Supplementary note: sequential substitutions in a nanobody directed at a UPF0236 family transposase-like protein

A strand glutamine with an uncharged, polar side chain is the most distinctive feature of this site, because four residues of one nanobody loop converge on it. It belongs to a UPF0236 family transposase-like protein from Ligilactobacillus salitolerans, possibly shown here as a single domain. All structures and all changes in binding described below are computed, not measured.

Target sequence: MNNIVAELVKILKSESSLLKKGQQINAFFVSLARQAISLALTQLDDELAQEKSQNQIHQKKQRTILTAFGEISYVRRYYRT

Starting nanobody sequence: QVQLQESGGGLVQAGDSLRLSCTTSGSTLSIVLMGWFRQAPGEEREFGASIMVVAPPKYADSVKGRFTISRDNAKNTVYLQMNSLKAEDTAVYYCAASLAYTGRDPELYNYWGQGTQVTVSS

Modelled complex:
Amino acid sequence: MNNIVAELVKILKSESSLLKKGQQINAFFVSLARQAISLALTQLDDELAQEKSQNQIHQKKQRTILTAFGEISYVRRYYRT
Amino acid sequence: QVQLQESGGGLVQAGDSLRLSCTTSGSTLSIVLMGWFRQAPGEEREFGASIMVVAPPKYADSVKGRFTISRDNAKNTVYLQMNSLKAEDTAVYYCAASLAYTGRDPELYNYWGQGTQVTVSS
């Protein structure tokens, strides 16, 4: 299923001005990028955690980075040293 | 900040359907993940379902095939369609939002609604 194209069609069919449609399309793609990057960083941390020994104690917390897409948050493990 | 408001709870009979709504306001473009959790009396909050655009929806095994999570971005609303309801589905249902992909762990979600009661009589 192509949810991206379906959302773009909804925006293009709206009664908004062409300028506003462009702004909505940009916001939609920025949202997609933020979701994908957050998911990828969280999955990377999960993969790295599979390589850790069982006696390492951790706590999961959110971390926020500033990017060209704005603030992006992801979940990462923080280990006791 | 993000504000969440659930609606659509109520009293129904076993086998009935019910649709919950969760409307978001505030900094909604920052939301990465939306989810539904539920809490029965004396129990911990339990994952039900979650939705994001870039991945398929996720469901707890106990609700798979009966519950469907969906989103209407124009209305800033996430829905939980609950079919074939059972007495075991009786709980307060909470909408939750996260600024990160948090999976199924309720402690990692950033924002919560006040909850809506769903009661299923047998």
């Amino acid at each position: 299923m192509n949810n991206i194209v379906a959302e773009l069609v909804k925006i293009l069919k709206s009664e908004s001005s062409l300028l506003k449609k462009g702004q909505q399309i940009n916001a939609f793609f920025v949202s997609l990028a933020r979701q994908a990057i957050s998911l990828a960083l969280t999955q990377l941390d999960d993969e790295l955690a599979q390589e850790k020994s069982q006696n390492q104690i951790h706590q999961k917390k959110q971390r926020t980075i500033l990017t060209a897409f704005g603030e992006i948050s992801y979940v990462r493990r923080y280990y006791r040293t | 900040q993000v504000q969440l408001q659930e609606s659509g709870g109520g009293l129904v009979q076993a086998g009935d359907s019910l649709r919950l709504s969760c409307t978001t306001s505030g900094s909604t473009l920052s939301i990465v993940l939306m989810g539904w959790f539920r809490q029965a009396p004396g129990e911990e909050r339990e994952f039900g379902a979650s939705i994001m655009v870039v991945a398929p929806p996720k469901y707890a095994d106990s609700v798979k095939g009966r519950f469907t999570i969906s989103r209407d971005n124009a209305k800033n609303t996430v829905y939980l369609q609950m079919n074939s309801l059972k007495a075991e589905d009786t709980a307060v249902y909470y909408c939750a939002a996260s600024l990160a992909y948090t999976g199924r762990d309720p402690e990692l979600y950033n924002y919560w609604g006040q909850g809506t009661q769903v009661t299923v009589s047998s």

Residues are numbered sequentially along each chain, not by an antibody scheme. The glutamine is target Q62. In the starting design, S98, A100, L108 and N110 of the binder's CDR3 all contact it, while Y101 reaches the target helix at S38, L39 and T42. V32 in CDR1 and M52, V53 and V54 in CDR2 gather around a second glutamine, Q35, on a target helix. Each variant below is compared with the working design, which is at first the starting design.

The first variant carries G to R at position 103, in CDR3. Relative to the working design, this substitution makes the binder a roughly equivalent predicted binder of the target. G103 has no steady contact; R103 forms a salt bridge with target D46. The charges are complementary, but the new pairing brings no predicted gain, perhaps because it lies at the margin of the interface. The working design is unchanged.

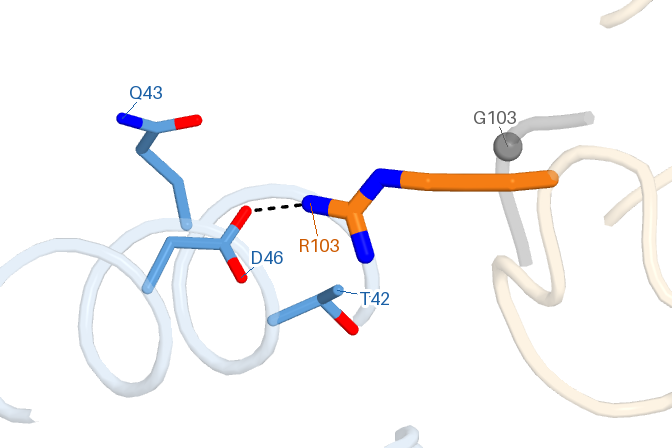
Close-up of G103R, with the old side chain in gray, the new one in orange and target residues T42, Q43 and D46 in blue. In every panel, a dashed line is a polar contact in that particular model; the text counts only contacts that most of the models share.

The next variant has L to Q at position 108, also in CDR3. Predicted affinity is diminished versus the working design. L108 packs against target K60 and V75, and its backbone hydrogen-bonds to Q62. The model finds no reliable placement for Q108, so its new contacts are unknown. A likely reason is that a polar amide is a poor replacement for a greasy side chain beside V75. L108 is kept.

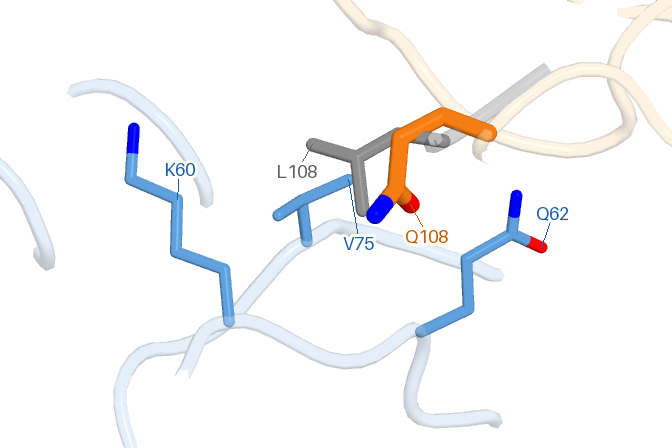
Close-up of L108Q with target residues K60, Q62 and V75.

Two substitutions follow together: M to Y at position 52 in CDR2 and A to F at position 100 in CDR3. With both in place, the interaction is predicted to be undermined. M52 packs on target Q35 and L39, and the small A100 sits against Q62, S73 and Y74. Neither aromatic ring is placed with confidence. Added bulk may be hard to accommodate, but the pair does not show at which position. Neither change is carried forward.

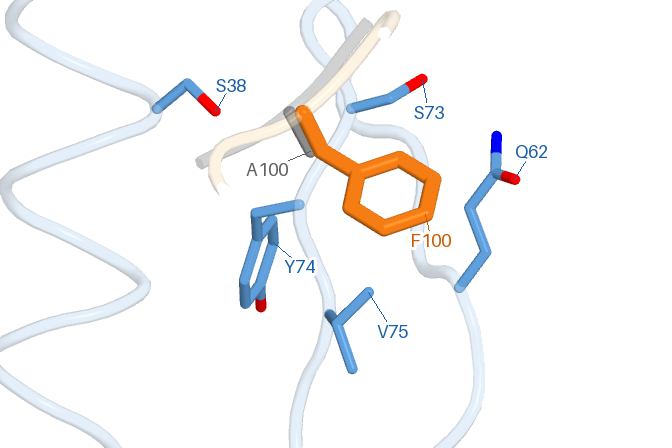
Close-up of A100F with target residues S38, Q62, S73, Y74 and V75.

The fourth variant joins L to W at position 29 in CDR1 with T to L at position 102 in CDR3. It yields a binder predicted to grip the target less firmly than the working design. L29 packs on target A27 and T102 on V75, both modest contacts. The replacements have no dependable modelled position, so the contacts cannot say which one does the harm. L29 and T102 remain.

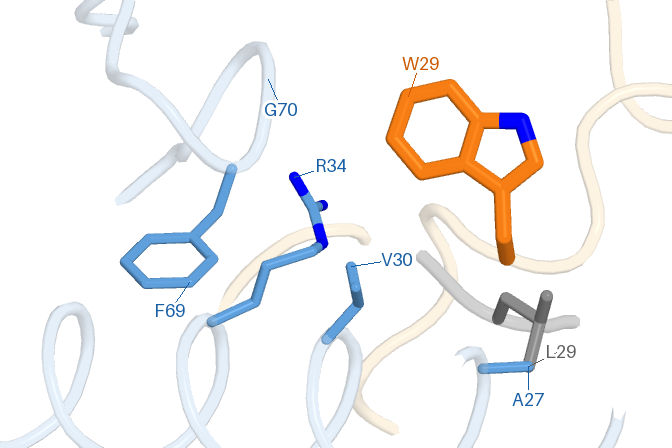
Close-up of L29W with target residues A27, V30, R34, F69 and G70.

V to K at position 32 in CDR1 is then combined with V to A at position 54 in CDR2. With these substitutions, the overall complex seems more loosely bound in the prediction. V32 packs on target Q35 and S38, and V54 on L32 and Q35. Again the new side chains have no trustworthy pose. One change adds a charge and the other removes bulk, so either could weaken the packing. Both valines stay.

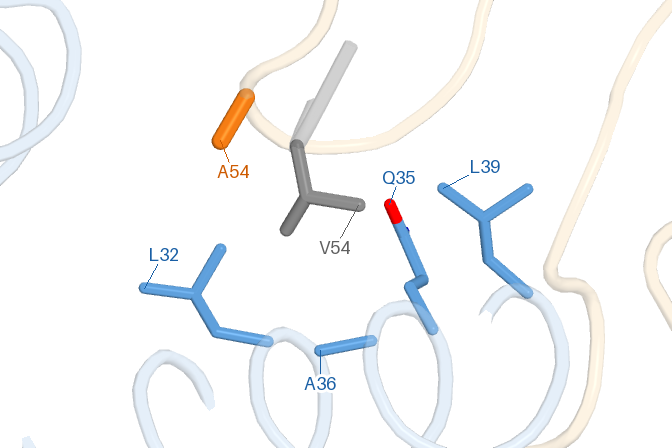
Close-up of V54A, laid onto the earlier design's pose, with target residues L32, Q35, A36 and L39.

The sixth variant brings S to K at position 30 in CDR1 and L to I at position 99 in CDR3. The pair appears beneficial to predicted binding. S30 merely grazes target R34, whereas K30 forms a salt bridge with E71. L99 touches Q62 and S73 only lightly, whereas I99 packs on S73. The L29 contact with A27 is lost. Opposite charges plausibly help at position 30, though the two effects are not separated. Both substitutions enter the working design.

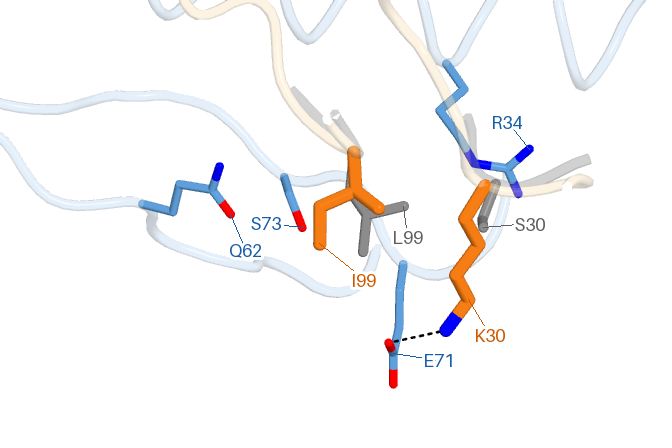
Close-up of L99I and S30K with target residues R34, Q62, E71 and S73.

Next come L to G at position 29 in CDR1 and N to D at position 110 in CDR3. Relative to the working design, they make the binder a better predicted binder of the target. The listed contacts hardly move: residue 29 keeps its backbone hydrogen bond to target R34, residue 110 keeps its hydrogen bond to Q62, and Y101 additionally packs on S38. These contacts do not clearly explain the gain or divide it between the substitutions. G29 and D110 are both carried forward.

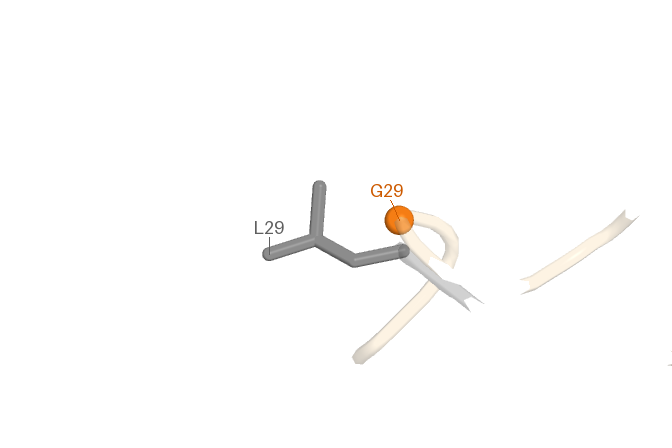
Close-up of L29G, where no target residue is close enough to be drawn.

I to S at position 99 in CDR3 is tested alone. Predicted affinity is diminished versus the working design. I99 packs on target S73; S99 instead hydrogen-bonds to Q62. Y101 also loses its packing on S38 and its backbone hydrogen bond to T42. The added polar contact apparently does not repay the lost hydrophobic bulk and the weaker hold of Y101. I99 stays.

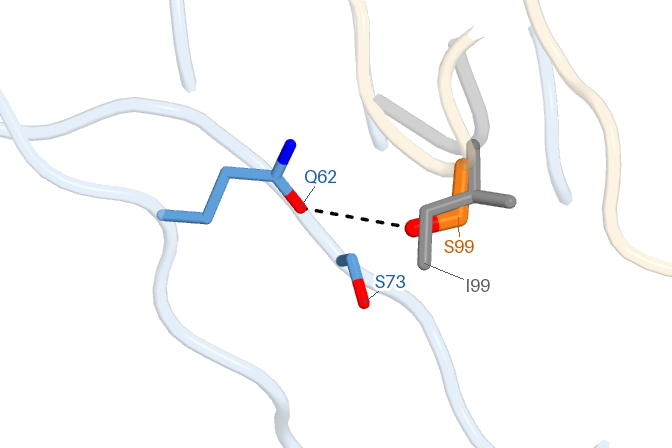
Close-up of I99S with target residues Q62 and S73.

The ninth variant pairs V to T at position 54 in CDR2 with Y to R at position 101 in CDR3. Due to these substitutions, the interaction is predicted to be severely undermined. V54 packs on target L32, Q35 and A36. Y101 packs on S38, L39 and T42, and its backbone hydrogen-bonds to S38 and T42. No confident position emerges for either replacement. Exchanging an aromatic ring for a charged chain probably costs packing, but the share owed to T54 is unknown. V54 and Y101 are retained.

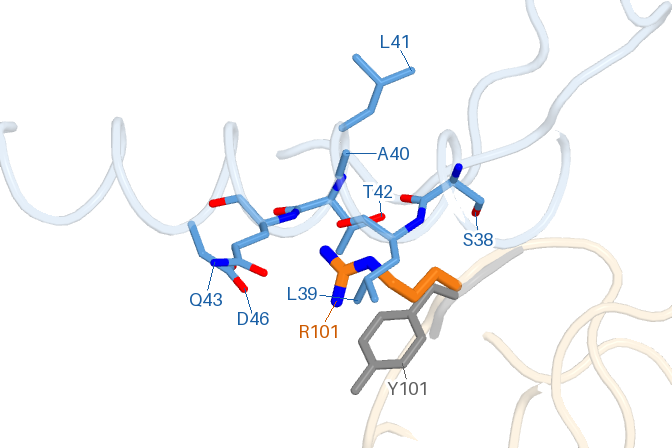
Close-up of Y101R, laid onto the earlier design's pose, with target residues S38, L39, A40, L41, T42, Q43 and D46.

M to F at position 52 in CDR2 is joined by I to V at position 99 in CDR3. This variant is predicted to grip the target far less firmly than the working design. Yet F52 still packs on target Q35 and L39, and V99 still packs on S73. The losses are elsewhere: V32 leaves R34, V54 leaves Q35 and Y101 leaves S38. Those losses fit a weaker complex without accounting for so large a drop. M52 and I99 stand.

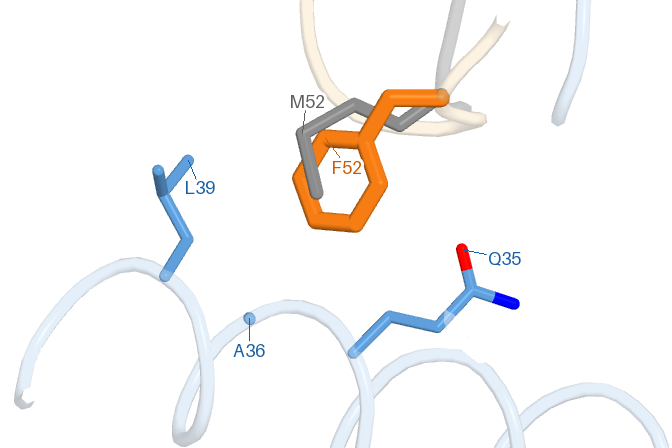
Close-up of M52F with target residues Q35, A36 and L39.

In the following variant, K to S at position 30 in CDR1 accompanies A to V at position 55 in CDR2. With them, the overall complex seems more loosely bound in the prediction. K30 packs on target R34 and bridges to E71; S30 only brushes R34. V55 gains packing on L39, but V32 loses R34, V53 loses packing on Q35 and S98 loses its hydrogen bond to Q62. Loss of the charge pair is a plausible contributor, not a proven cause. K30 and A55 remain.

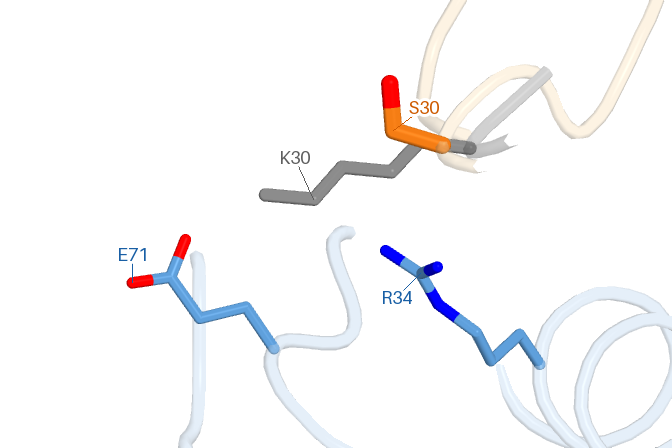
Close-up of K30S with target residues R34 and E71.

V to T at position 32 in CDR1 now appears with Y to R at position 101 in CDR3. Together they appear strongly detrimental to predicted binding. V32 packs on target R34, Q35 and S38, while Y101 makes its helix contacts with S38, L39 and T42. Neither new residue has a confident pose. As before, losing the aromatic ring is a reasonable suspect, though T32 may contribute. The working design keeps V32 and Y101.

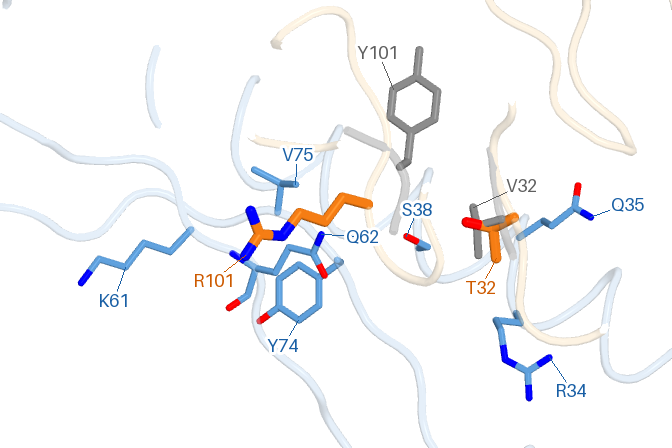
Close-up of Y101R and V32T, laid onto the earlier design's pose, with target residues R34, Q35, S38, K61, Q62, Y74 and V75.

The next pair is A to G at position 55 in CDR2 and I to P at position 99 in CDR3. Relative to the working design, it makes the binder a poorer predicted binder of the target. G55 shifts a faint contact from target L39 to N3, and P99 still packs on S73. However, K30 loses its salt bridge with E71, V32 loses S38 and V53 loses packing on Q35, despite new contacts to F28 and S31. The disturbance is spread out, and neither substitution can be singled out. Both are dropped.

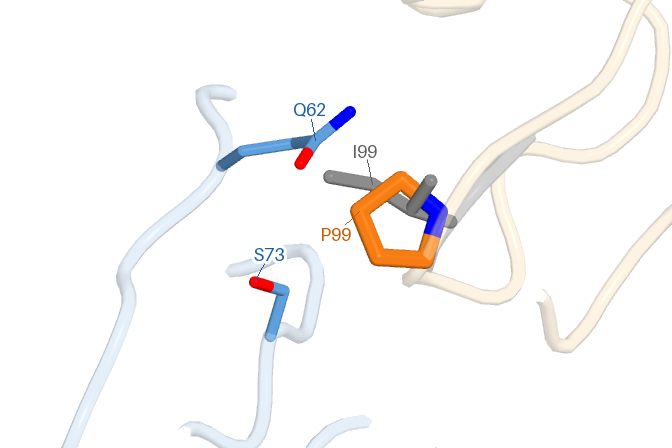
Close-up of I99P with target residues Q62 and S73.

V to K at position 53 in CDR2 is combined with D to Q at position 110 in CDR3. Predicted affinity is roughly retained from the working design. K53 keeps the V53 contacts with target L32 and Q35 and adds a hydrogen bond to S31; Q110 keeps the hydrogen bond to Q62. Meanwhile S98 loses its hydrogen bond to Q62, and Y101 loses S38. Gains and losses may offset each other. V53 and D110 remain.

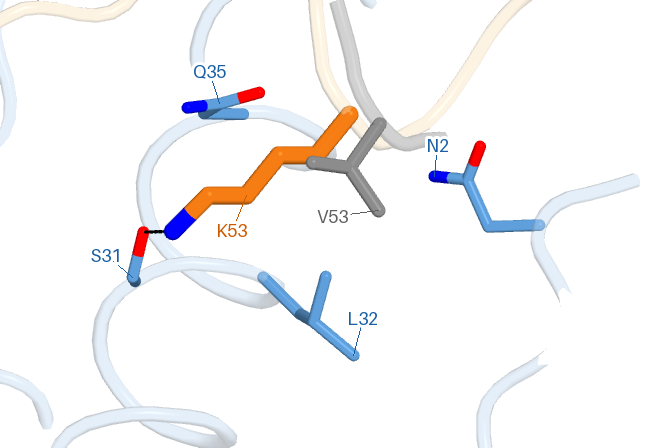
Close-up of V53K with target residues N2, S31, L32 and Q35.

V to D at position 53 in CDR2 is then tried alone. Due to this substitution, the interaction is predicted to be reinforced. V53 packs on target L32 and Q35 and has a backbone hydrogen bond to Q35. D53 gives up L32 but keeps the backbone bond and adds a side-chain hydrogen bond to Q35. A short polar side chain presumably suits that glutamine better than a greasy one. D53 joins the working design.

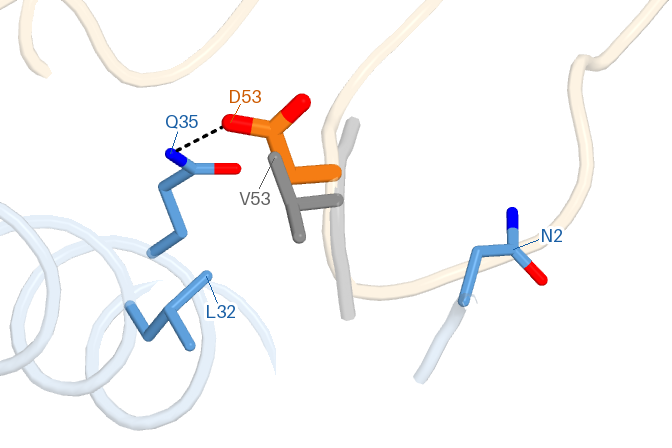
Close-up of V53D with target residues N2, L32 and Q35.

The sixteenth variant unites V to L at position 54 in CDR2 with I to S at position 99 in CDR3. It is predicted to grip the target far less firmly than the working design. L54 keeps V54's packing on target L32, Q35 and A36. S99 trades S73 for a hydrogen bond to Q62, while V32 and Y101 lose S38 and Y101 loses its backbone bond to T42. The pattern resembles that of I99S alone, but the contribution of L54 is unresolved. V54 and I99 stay.

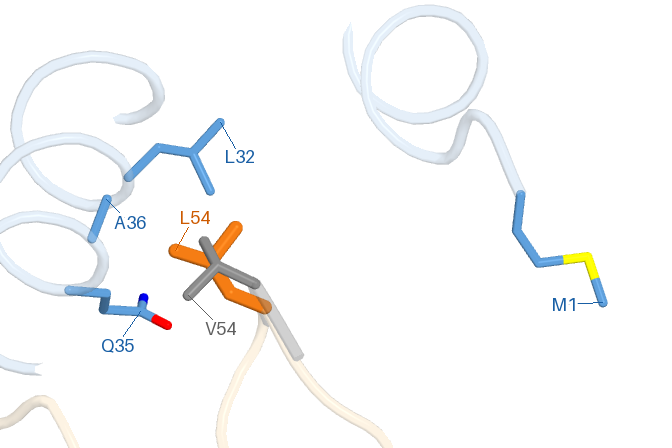
Close-up of V54L with target residues M1, L32, Q35 and A36.

T to Y at position 102 and D to Y at position 110, both in CDR3, make up the last variant. With them, the overall complex seems much more loosely bound in the prediction. Y102 still packs on target V75, but Y110 has no steady contact where D110 hydrogen-bonds to Q62. In CDR1, G29 loses its bond to R34, and K30 and V32 lose their packing there. The missing polar partner for Q62 may matter, though the pair is not separated. T102 and D110 remain.

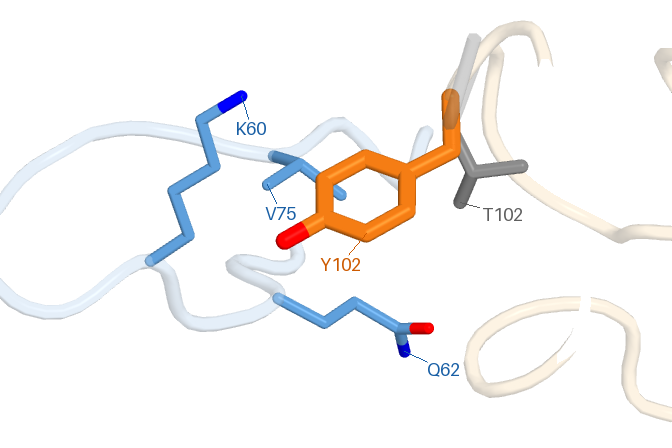
Close-up of T102Y with target residues K60, Q62 and V75.

The best design is therefore the one carrying G29, K30, D53, I99 and D110. It is predicted to bind far better than the starting design, with moderate confidence in its modelled interface.

Final nanobody sequence: QVQLQESGGGLVQAGDSLRLSCTTSGSTGKIVLMGWFRQAPGEEREFGASIMDVAPPKYADSVKGRFTISRDNAKNTVYLQMNSLKAEDTAVYYCAASIAYTGRDPELYDYWGQGTQVTVSS

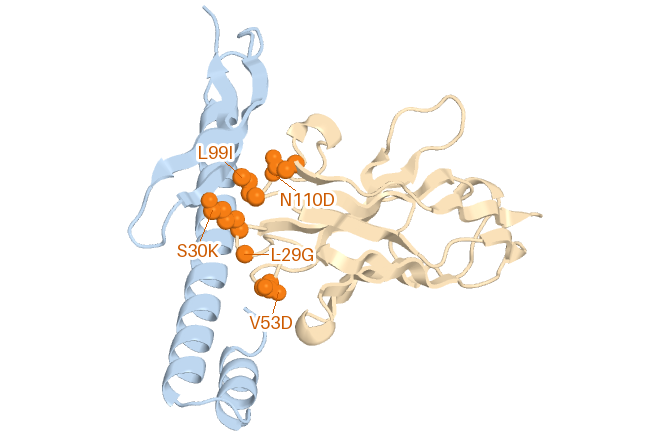
The whole final complex, with the target in pale blue, the binder in pale orange and the side chains that differ from the start as orange spheres.

For this target, the predictions favor a hydrophobic CDR3 anchor at position 108, against K60 and V75, and isoleucine at 99, against S73; a polar replacement alone weakens either one. They also favor D53, whose side chain answers the helix glutamine Q35. Support is less direct elsewhere, because the substitutions came in pairs. Lysine at 30 looks useful opposite E71, tyrosine at 101 looks important along the S38 to T42 helix face, and a side chain at 110 that can hydrogen-bond to Q62 looks preferable to a bulky ring. Compact hydrophobic residues at 32 and 54 and methionine at 52 are the safer choices, as every pair that altered them scores worse in prediction. What to avoid, on this evidence, is arginine at 101, polar side chains at 99 or 108, and the assumption that a new contact is enough: the salt bridge from R103 to D46 brings no predicted gain.